# Designing a minibinder for cellular retinoic acid-binding protein 1

The target is cellular retinoic acid-binding protein 1 from Clupeocephala.

Target sequence: MVEQFVGNWTLVSSDNFDDYMKTIGVNFATRQMGNMVKPNLVFSMGDDGFISMKSESTFKTTEIKFKLTEEFEETTADGRNTKTVVTFENGKLVQHQKWDGKETTIEREIQDGKLTAVRL

Starting binder: QEEGLSREELERALREAFRRYLESEDEEERRRLWRRVLRLFRRLGYGREDLEFIEAYIAYVATGSPFKYFDELGEQTVVLRPSNQ

Co-folded model of the target and the binder:
């Protein structure tokens, strides 16, 4: 089941990407450049139970490694240091982050051969 | 020469130069295109901080992880396809 995520994934779309950037005041030229980049997300699994999730783009490469259900310290692409747990629930890969009294959840699933990530 | 271009013309030129940059596999051409991208970007009144924002946000988009302006974001959905399709 979790093996469904293993492989190389290329960005197709991001809902509200442009609208979000407009809302926080990002200029049109910067939004144009951002909209044109197609980053990759690379999932791999080791024989030791570690899962690697790597983001690759023209600008930046990031990577996290984890075991399901085991908390780890994550430095996010935007520079937060979080306590993070990833679980596999109901066909979804669920990533929960906590930092500075805040928390968020990212749910990933495979739909029609595509990887969908929803940040709550 | 880009002197005298309207803001809209500069924006179109920037988009085209960046598209060519992303598509090019020739390192010398990529360097020339990147310099052109930076020049047009500066003519529109923008700088390094705006580029740093793009870099961080693109990493956010690829992973689906919250961006440092998290409190200002609503729910977001990202869709990816297998790379060789």
């Amino acid at each position: 089941m979790v093996e469904q995520f293993v492989g190389n994934w290329t960005l197709v779309s991001s809902d509200n990407f442009d609208d979000y950037m407009k809302t926080i005041g990002v200029n049109f030229a910067t939004r144009q450049m951002g909209n044109m980049v197609k980053p990759n997300l690379v999932f791999s699994m080791g024989d030791d139970g570690f899962i690697s999730m790597k983001s690759e783009s023209t600008f930046k490469t990031t990577e996290i490694k984890f075991k399901l259900t085991e908390e780890f310290e994550e430095t996010t692409a935007d520079g937060r240091n979080t306590k993070t747990v990833v679980t596999f629930e109901n066909g979804k890969l669920v990533q929960h982050q906590k930092w500075d009294g805040k928390e968020t959840t990212i749910e990933r699933e495979i739909q029609d051969g595509k990887l969908t990530a929803v940040r709550l | 020469q880009e002197e005298g271009l309207s803001r809209e013309e500069l924006e179109r030129a920037l988009r085209e130069a960046f598209r060519r940059y992303l598509e090019s596999e020739d390192e010398e051409e990529r360097r020339r295109l990147w310099r052109r991208v930076l020049r047009l970007f500066r003519r529109l009144g923008y700088g390094r901080e705006d580029l740093e924002f793009i870099e961080a946000y693109i990493a956010y988009v690829a992973t689906g992880s919250p961006f440092k302006y998290f409190d200002e974001l609503g729910e977001q959905t990202v869709v990816l396809r297998p790379s060789n399709q």

All structures and binding effects here are model predictions, so experiments might show something different.

## The binder's first helix and its strand

The first step is E11R/R15P. Binder E11 rests on target F28, while R15 only grazes target Q32 and M36. The pair is predicted to be neutral, and the parent sequence stays. R11 brushes target Q32 and P15 packs against it, which suggests that the F28 contact is dispensable.

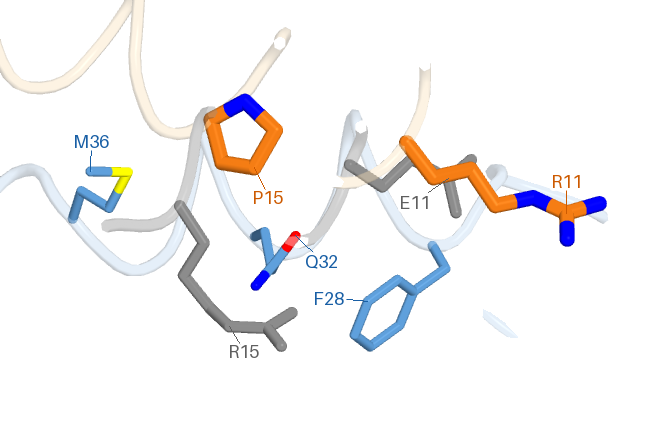
E11R/R15P near target F28, Q32 and M36, with old side chains in gray, new ones in orange and target residues in blue. The close-ups each come from a single predicted structure, whose polar contacts are dashed; the text goes by what most predictions agree on, which may be fewer bonds.

Next comes F67Y/L80F. In the binder's loop, F67 skims target Y20 and D78; on its strand, L80 sits against target W9, T10, L11, L41 and L115. The result is a far better predicted binder and becomes the parent sequence. Y67 packs against target A77 and D78, while F80 keeps leucine's neighbors and its backbone pairing with target L115. The larger ring may fill this hydrophobic site more fully, but either replacement could account for the gain.

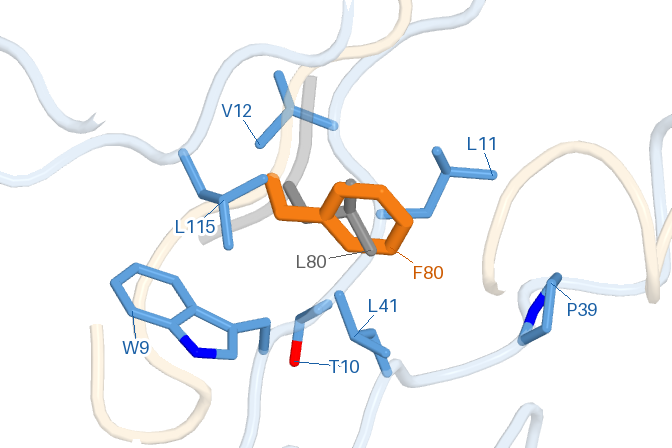
L80F among target W9, L11, L41 and L115.

Q76Y changes the start of the binder's strand, where glutamine hydrogen-bonds to target S14 and the D15 backbone and pairs with target R119. It is predicted to be beneficial and is carried forward. Tyrosine keeps the S14 bond and the backbone pairing while packing against target S14, D15 and F17. It probably helps by burying more surface while still offering a polar group.

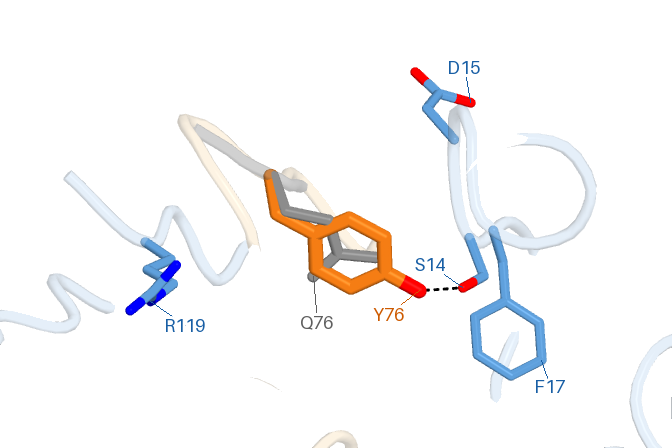
Q76Y beside target S14, D15, F17 and R119.

## The helical face

In the binder's third helix, Y57R replaces a tyrosine that hydrogen-bonds to target S14 and touches target F17 and V37. This is predicted to be strongly deleterious and is dropped. Arginine reaches target F17, G34 and N35, bonding to the G34 backbone, while binder F53 loses target F17 and M21. A charge may be costly in such nonpolar surroundings.

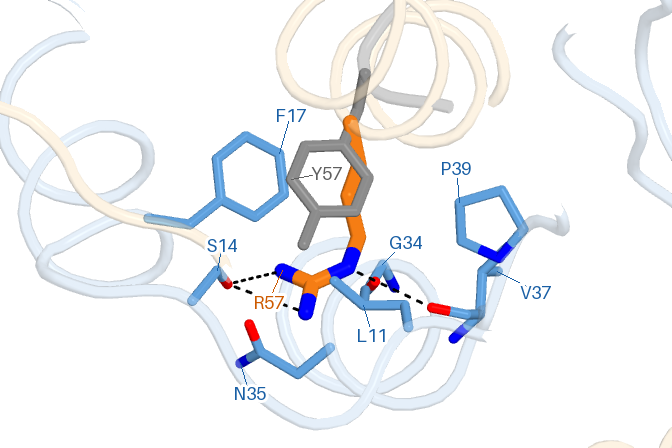
Y57R with target S14, F17, G34, N35 and V37.

F41P alters the binder's second helix, where phenylalanine leans on target M33. The variant is a far poorer predicted binder, so the parent sequence stands. Proline makes no lasting contact with the target. The likely costs are lost hydrophobic packing and a disturbed helix, since proline lacks a backbone hydrogen-bond donor.

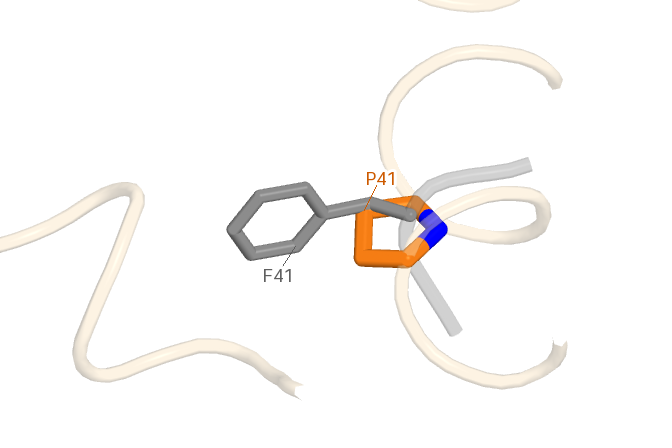
F41P, with the old binder overlaid on the new pose.

Y57L returns to the binder tyrosine that meets target S14, F17 and V37. It is predicted to be deleterious and is not kept. Leucine settles against target F17, Y20 and M21 with no bond to S14, and binder F53 again loses packing. Hydrophobicity alone seems insufficient here.

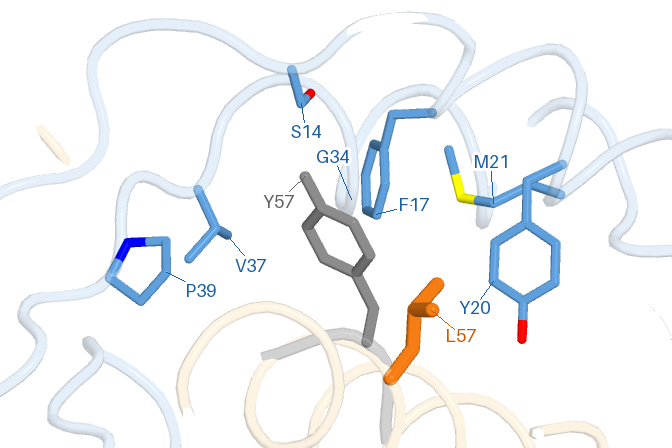
Y57L near target S14, F17, Y20 and M21.

Y57P puts proline in place of the same tyrosine, next to target S14, F17 and V37. This gives a poorer predicted binder, which is set aside. Proline contacts target F17, Y20 and I24, and the bond from binder D50 to target N27 disappears. Its small ring cannot match tyrosine's reach and may strain the helix.

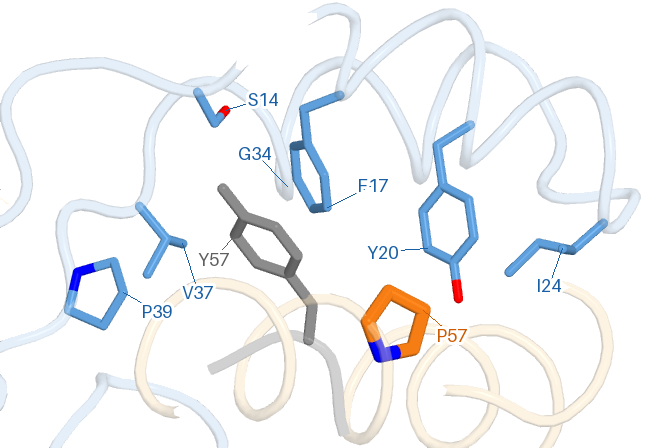
Y57P near target F17, Y20 and I24.

R15L/Y21F/V61L spans the binder's first and third helices. R15 lies against target M36, Y21 grazes target T58, and V61 touches target P39. The combination is predicted to be beneficial and becomes the parent sequence. L15 covers target Q32 and M36, F21 meets target F59, and L61 stays on P39. Added hydrophobic surface plausibly suits this largely nonpolar face, though the replacements' effects cannot be separated. Binder Y57 loses its bond to target S14, so that bond appears optional.

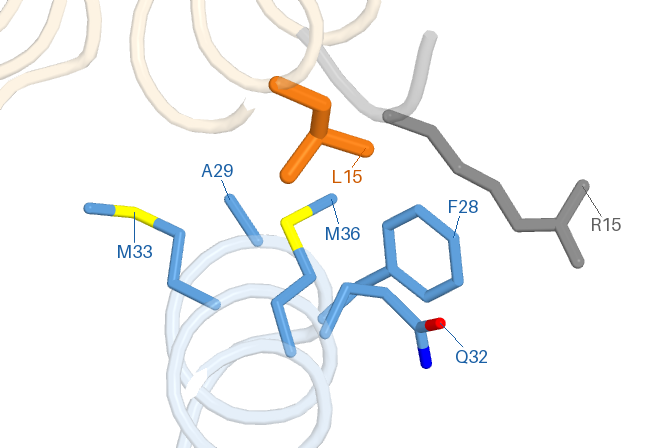
R15L beside target Q32, M33 and M36.

Y57Q replaces the binder tyrosine, which now rests on target F17 and G34. The step is predicted to be deleterious and is discarded. Glutamine touches target F17 and M21 but leaves G34. Together with the arginine, leucine and proline results, this suggests that tyrosine's size and flat shape matter.

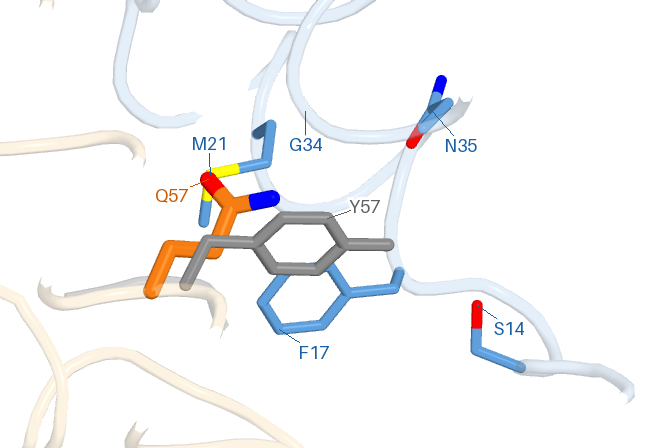
Y57Q with target F17, M21 and G34.

## Along the strand and helices

In L22I/V79I/F80Y, binder L22 starts out against target M36, V37 and F59, V79 against target K114, and F80 in the site around target W9 and L115. The outcome is predicted to be neutral, leaving the parent sequence in place. I22 retains target F59 and a backbone bond to T58 but gives up M36 and V37. Both strand residues keep their contacts, so these conservative replacements seem to preserve the fit.

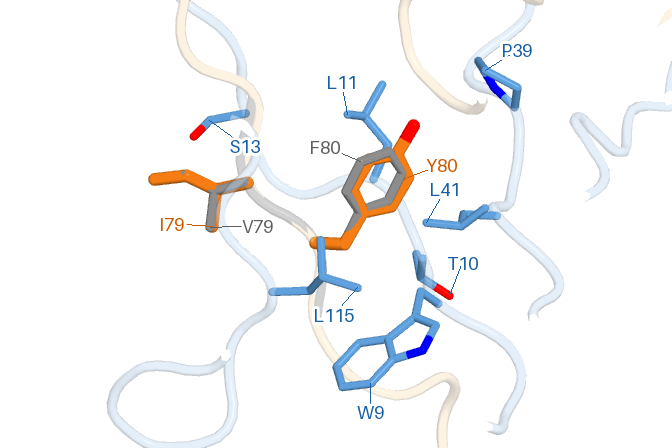
V79I/F80Y near target W9, L11, S13 and L115.

Y60E replaces a tyrosine in the binder's third helix that hydrogen-bonds to target R119. The variant is a poorer predicted binder and is not adopted. Although glutamate could in principle form a salt bridge with that arginine, it lies against target F17 and M21. Trading a hydrogen bond for a charge beside nonpolar residues is the likely penalty.

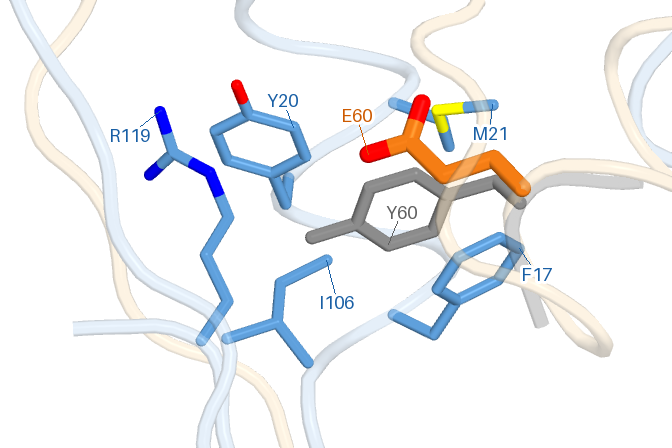
Y60E with target F17, M21 and R119.

On the same helix, F53I replaces a ring that contacts target M21, V26 and T30. It is predicted to be neutral, and the parent sequence keeps phenylalanine. Of those partners, isoleucine retains only V26. The contacts do not explain why the reduced packing is tolerated.

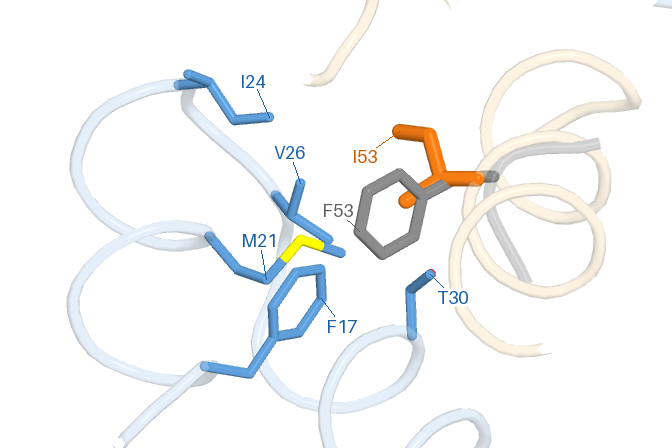
F53I beside target M21, V26 and T30.

## The long loop and its flanks

Y67K/L73E/V78F involves both loop and strand. Binder Y67 touches target T76, A77 and D78; L73 touches target F17, Y20 and R119; and V78 touches target S14. The set is predicted to be strongly deleterious and is dropped. K67 keeps only target D78, and E73 merely skims target Y20 and R119, although F78 adds target L11 and F17. Putting charges in place of the loop's packing residues may be responsible, but no replacement is tested alone.

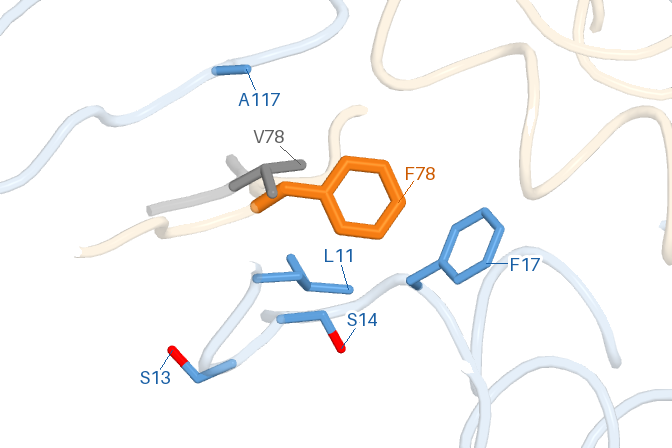
V78F near target L11, S14 and F17.

E72I changes a binder loop residue that lies against target Y20 and bonds to it through its backbone. The result is a far poorer predicted binder and is not kept. Isoleucine still touches Y20, but the bond is gone, as is the backbone bond from binder P66 to target R80. A branched, nonpolar side chain may shift the loop's conformation.

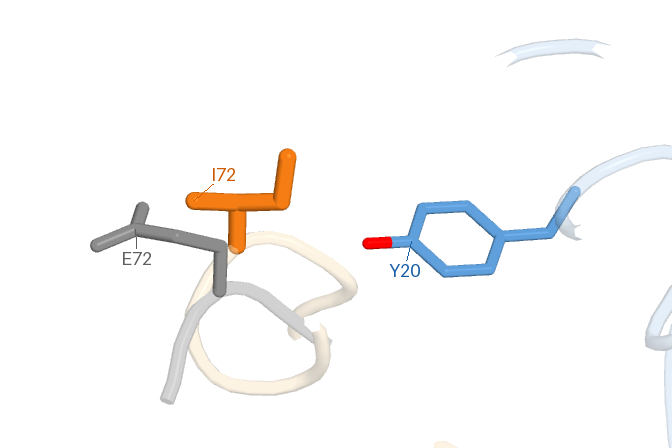
E72I beside target Y20.

Next is E52D/G64N/F80K. Binder E52 sits close to the like-charged target D78, the G64 backbone bonds to target Q97, and F80 occupies its hydrophobic site. This step is predicted to be strongly deleterious, and the parent sequence stays. D52 has no stable partner, N64 bonds to the target's A117 backbone, and K80 loses packing with target L11 and L115 while keeping its backbone pairing. Lysine in a nonpolar site is a plausible cause, as is the loss of glycine's flexibility.

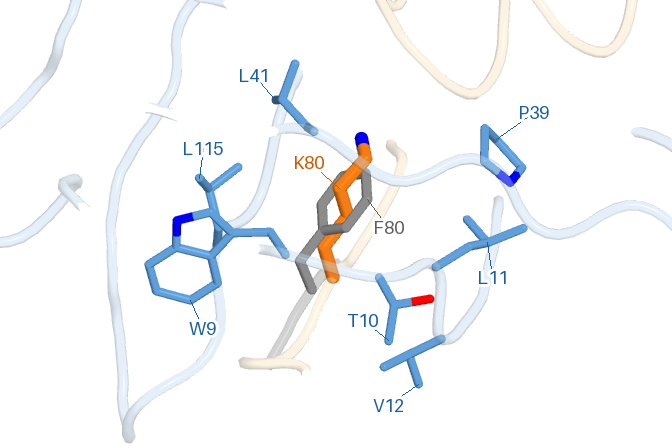
F80K among target W9, L11, L41 and L115.

G64Y/E75W/Y76L replaces the binder glycine bonded to target Q97, a glutamate grazing target D15, V118 and R119, and the tyrosine lying on target S14, D15, F17 and R119. It yields a far poorer predicted binder, which is discarded. Y64 meets target I64 and E74, and the W75 backbone bonds to target N16. L76 touches target N16 and F17 but lacks tyrosine's hydrogen bonds, including the R119 pairing. Together, the replacements may unseat the start of the strand.

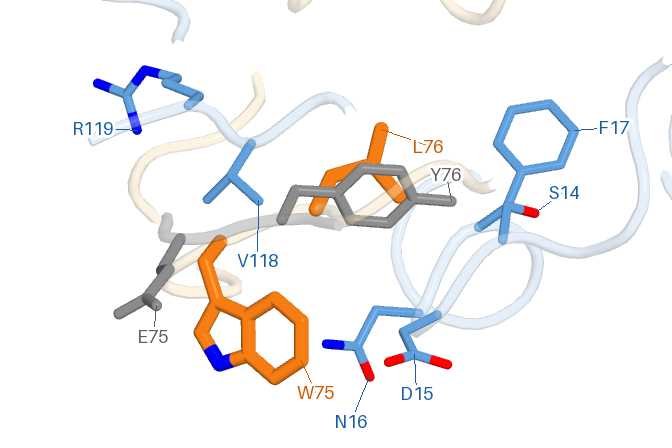
E75W/Y76L near target S14, N16, F17 and R119.

V79A shortens a binder strand residue that touches target K114 and pairs with the backbone of target V12 and S13. It is predicted to be neutral and is not carried forward. Alanine loses the K114 contact but preserves the pairing, so this position probably contributes mainly through its backbone.

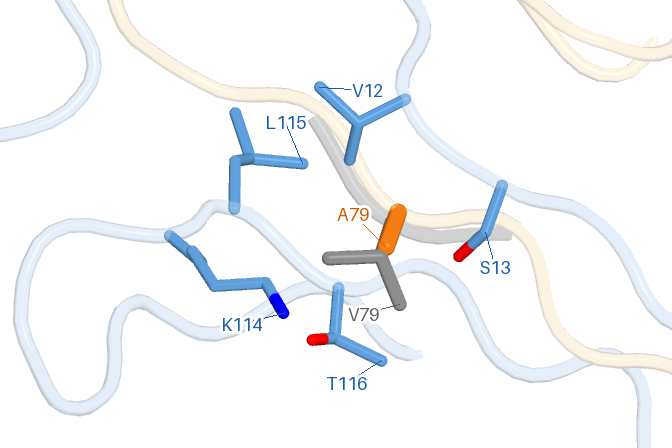
V79A with target V12, S13 and K114.

Y57F/Y60Q changes the binder helix leading into the loop, where Y57 rests on target F17 and G34, and Y60 bonds to target R119. The pair is predicted to be deleterious and is left out. F57 moves onto target F17, Y20 and M21, while Q60 trades R119 for hydrogen bonds to target D78 and R80. Either tyrosine might help position the helix, and this step cannot distinguish them.

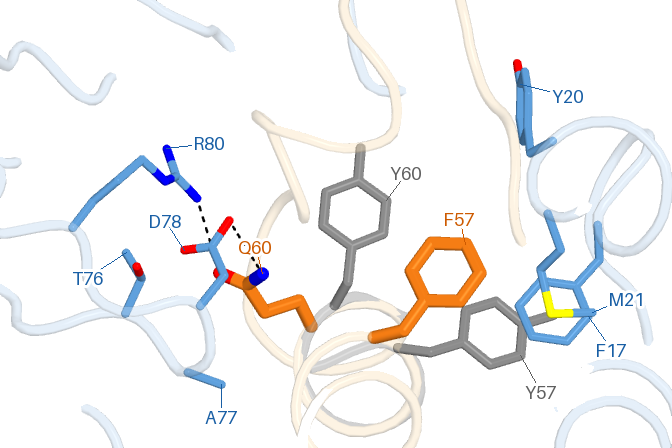
Y57F/Y60Q near target F17, Y20, M21, D78 and R80.

## The whole interface

The best design carries R15L/Y21F/V61L/F67Y/Q76Y/L80F. It is a far better predicted binder than the starting design, with a confidently modelled interface.

Final binder: QEEGLSREELERALLEAFRRFLESEDEEERRRLWRRVLRLFRRLGYGREDLEFIEAYIAYLATGSPYKYFDELGEYTVVFRPSNQ

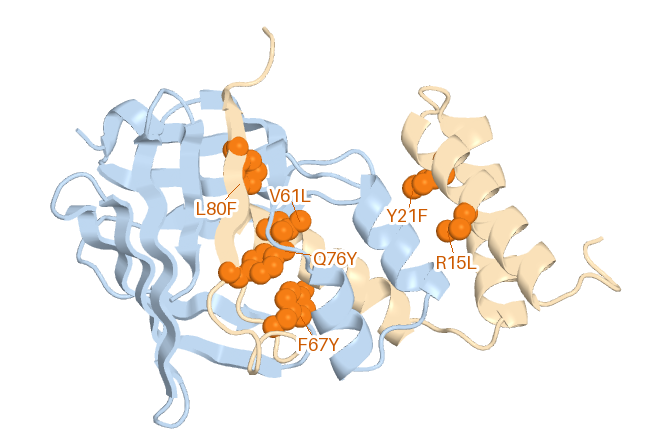
The final complex, with the target in pale blue, the binder in pale orange and side chains that differ from the start as orange spheres.

Against this target, the predictions favor a binder strand held by backbone pairing and supported by aromatic side chains. Tyrosine at binder position 76 has the clearest evidence, combining packing with a hydrogen bond. Position 80 appears to suit phenylalanine or tyrosine beside target W9, L11, L41 and L115, though it only ever changes alongside other positions.

On the helices, they favor a nonpolar surface, with binder L15, F18, F21, F41, I54 and L61 covering the region around target M33, M36, P39 and F59. Tyrosine is preferred over the alternatives tried at binder positions 57 and 60. In the binder's loop, the favored arrangement keeps flexible G64, polar E72 and the packing of Y67 and L73. Binder positions 53 and 79 each tolerate a smaller hydrophobic residue.

The predictions argue against proline at helical positions 41 and 57, new charges beside hydrophobic target residues, and replacements that disturb the backbone hydrogen bonds of the binder's loop and strand.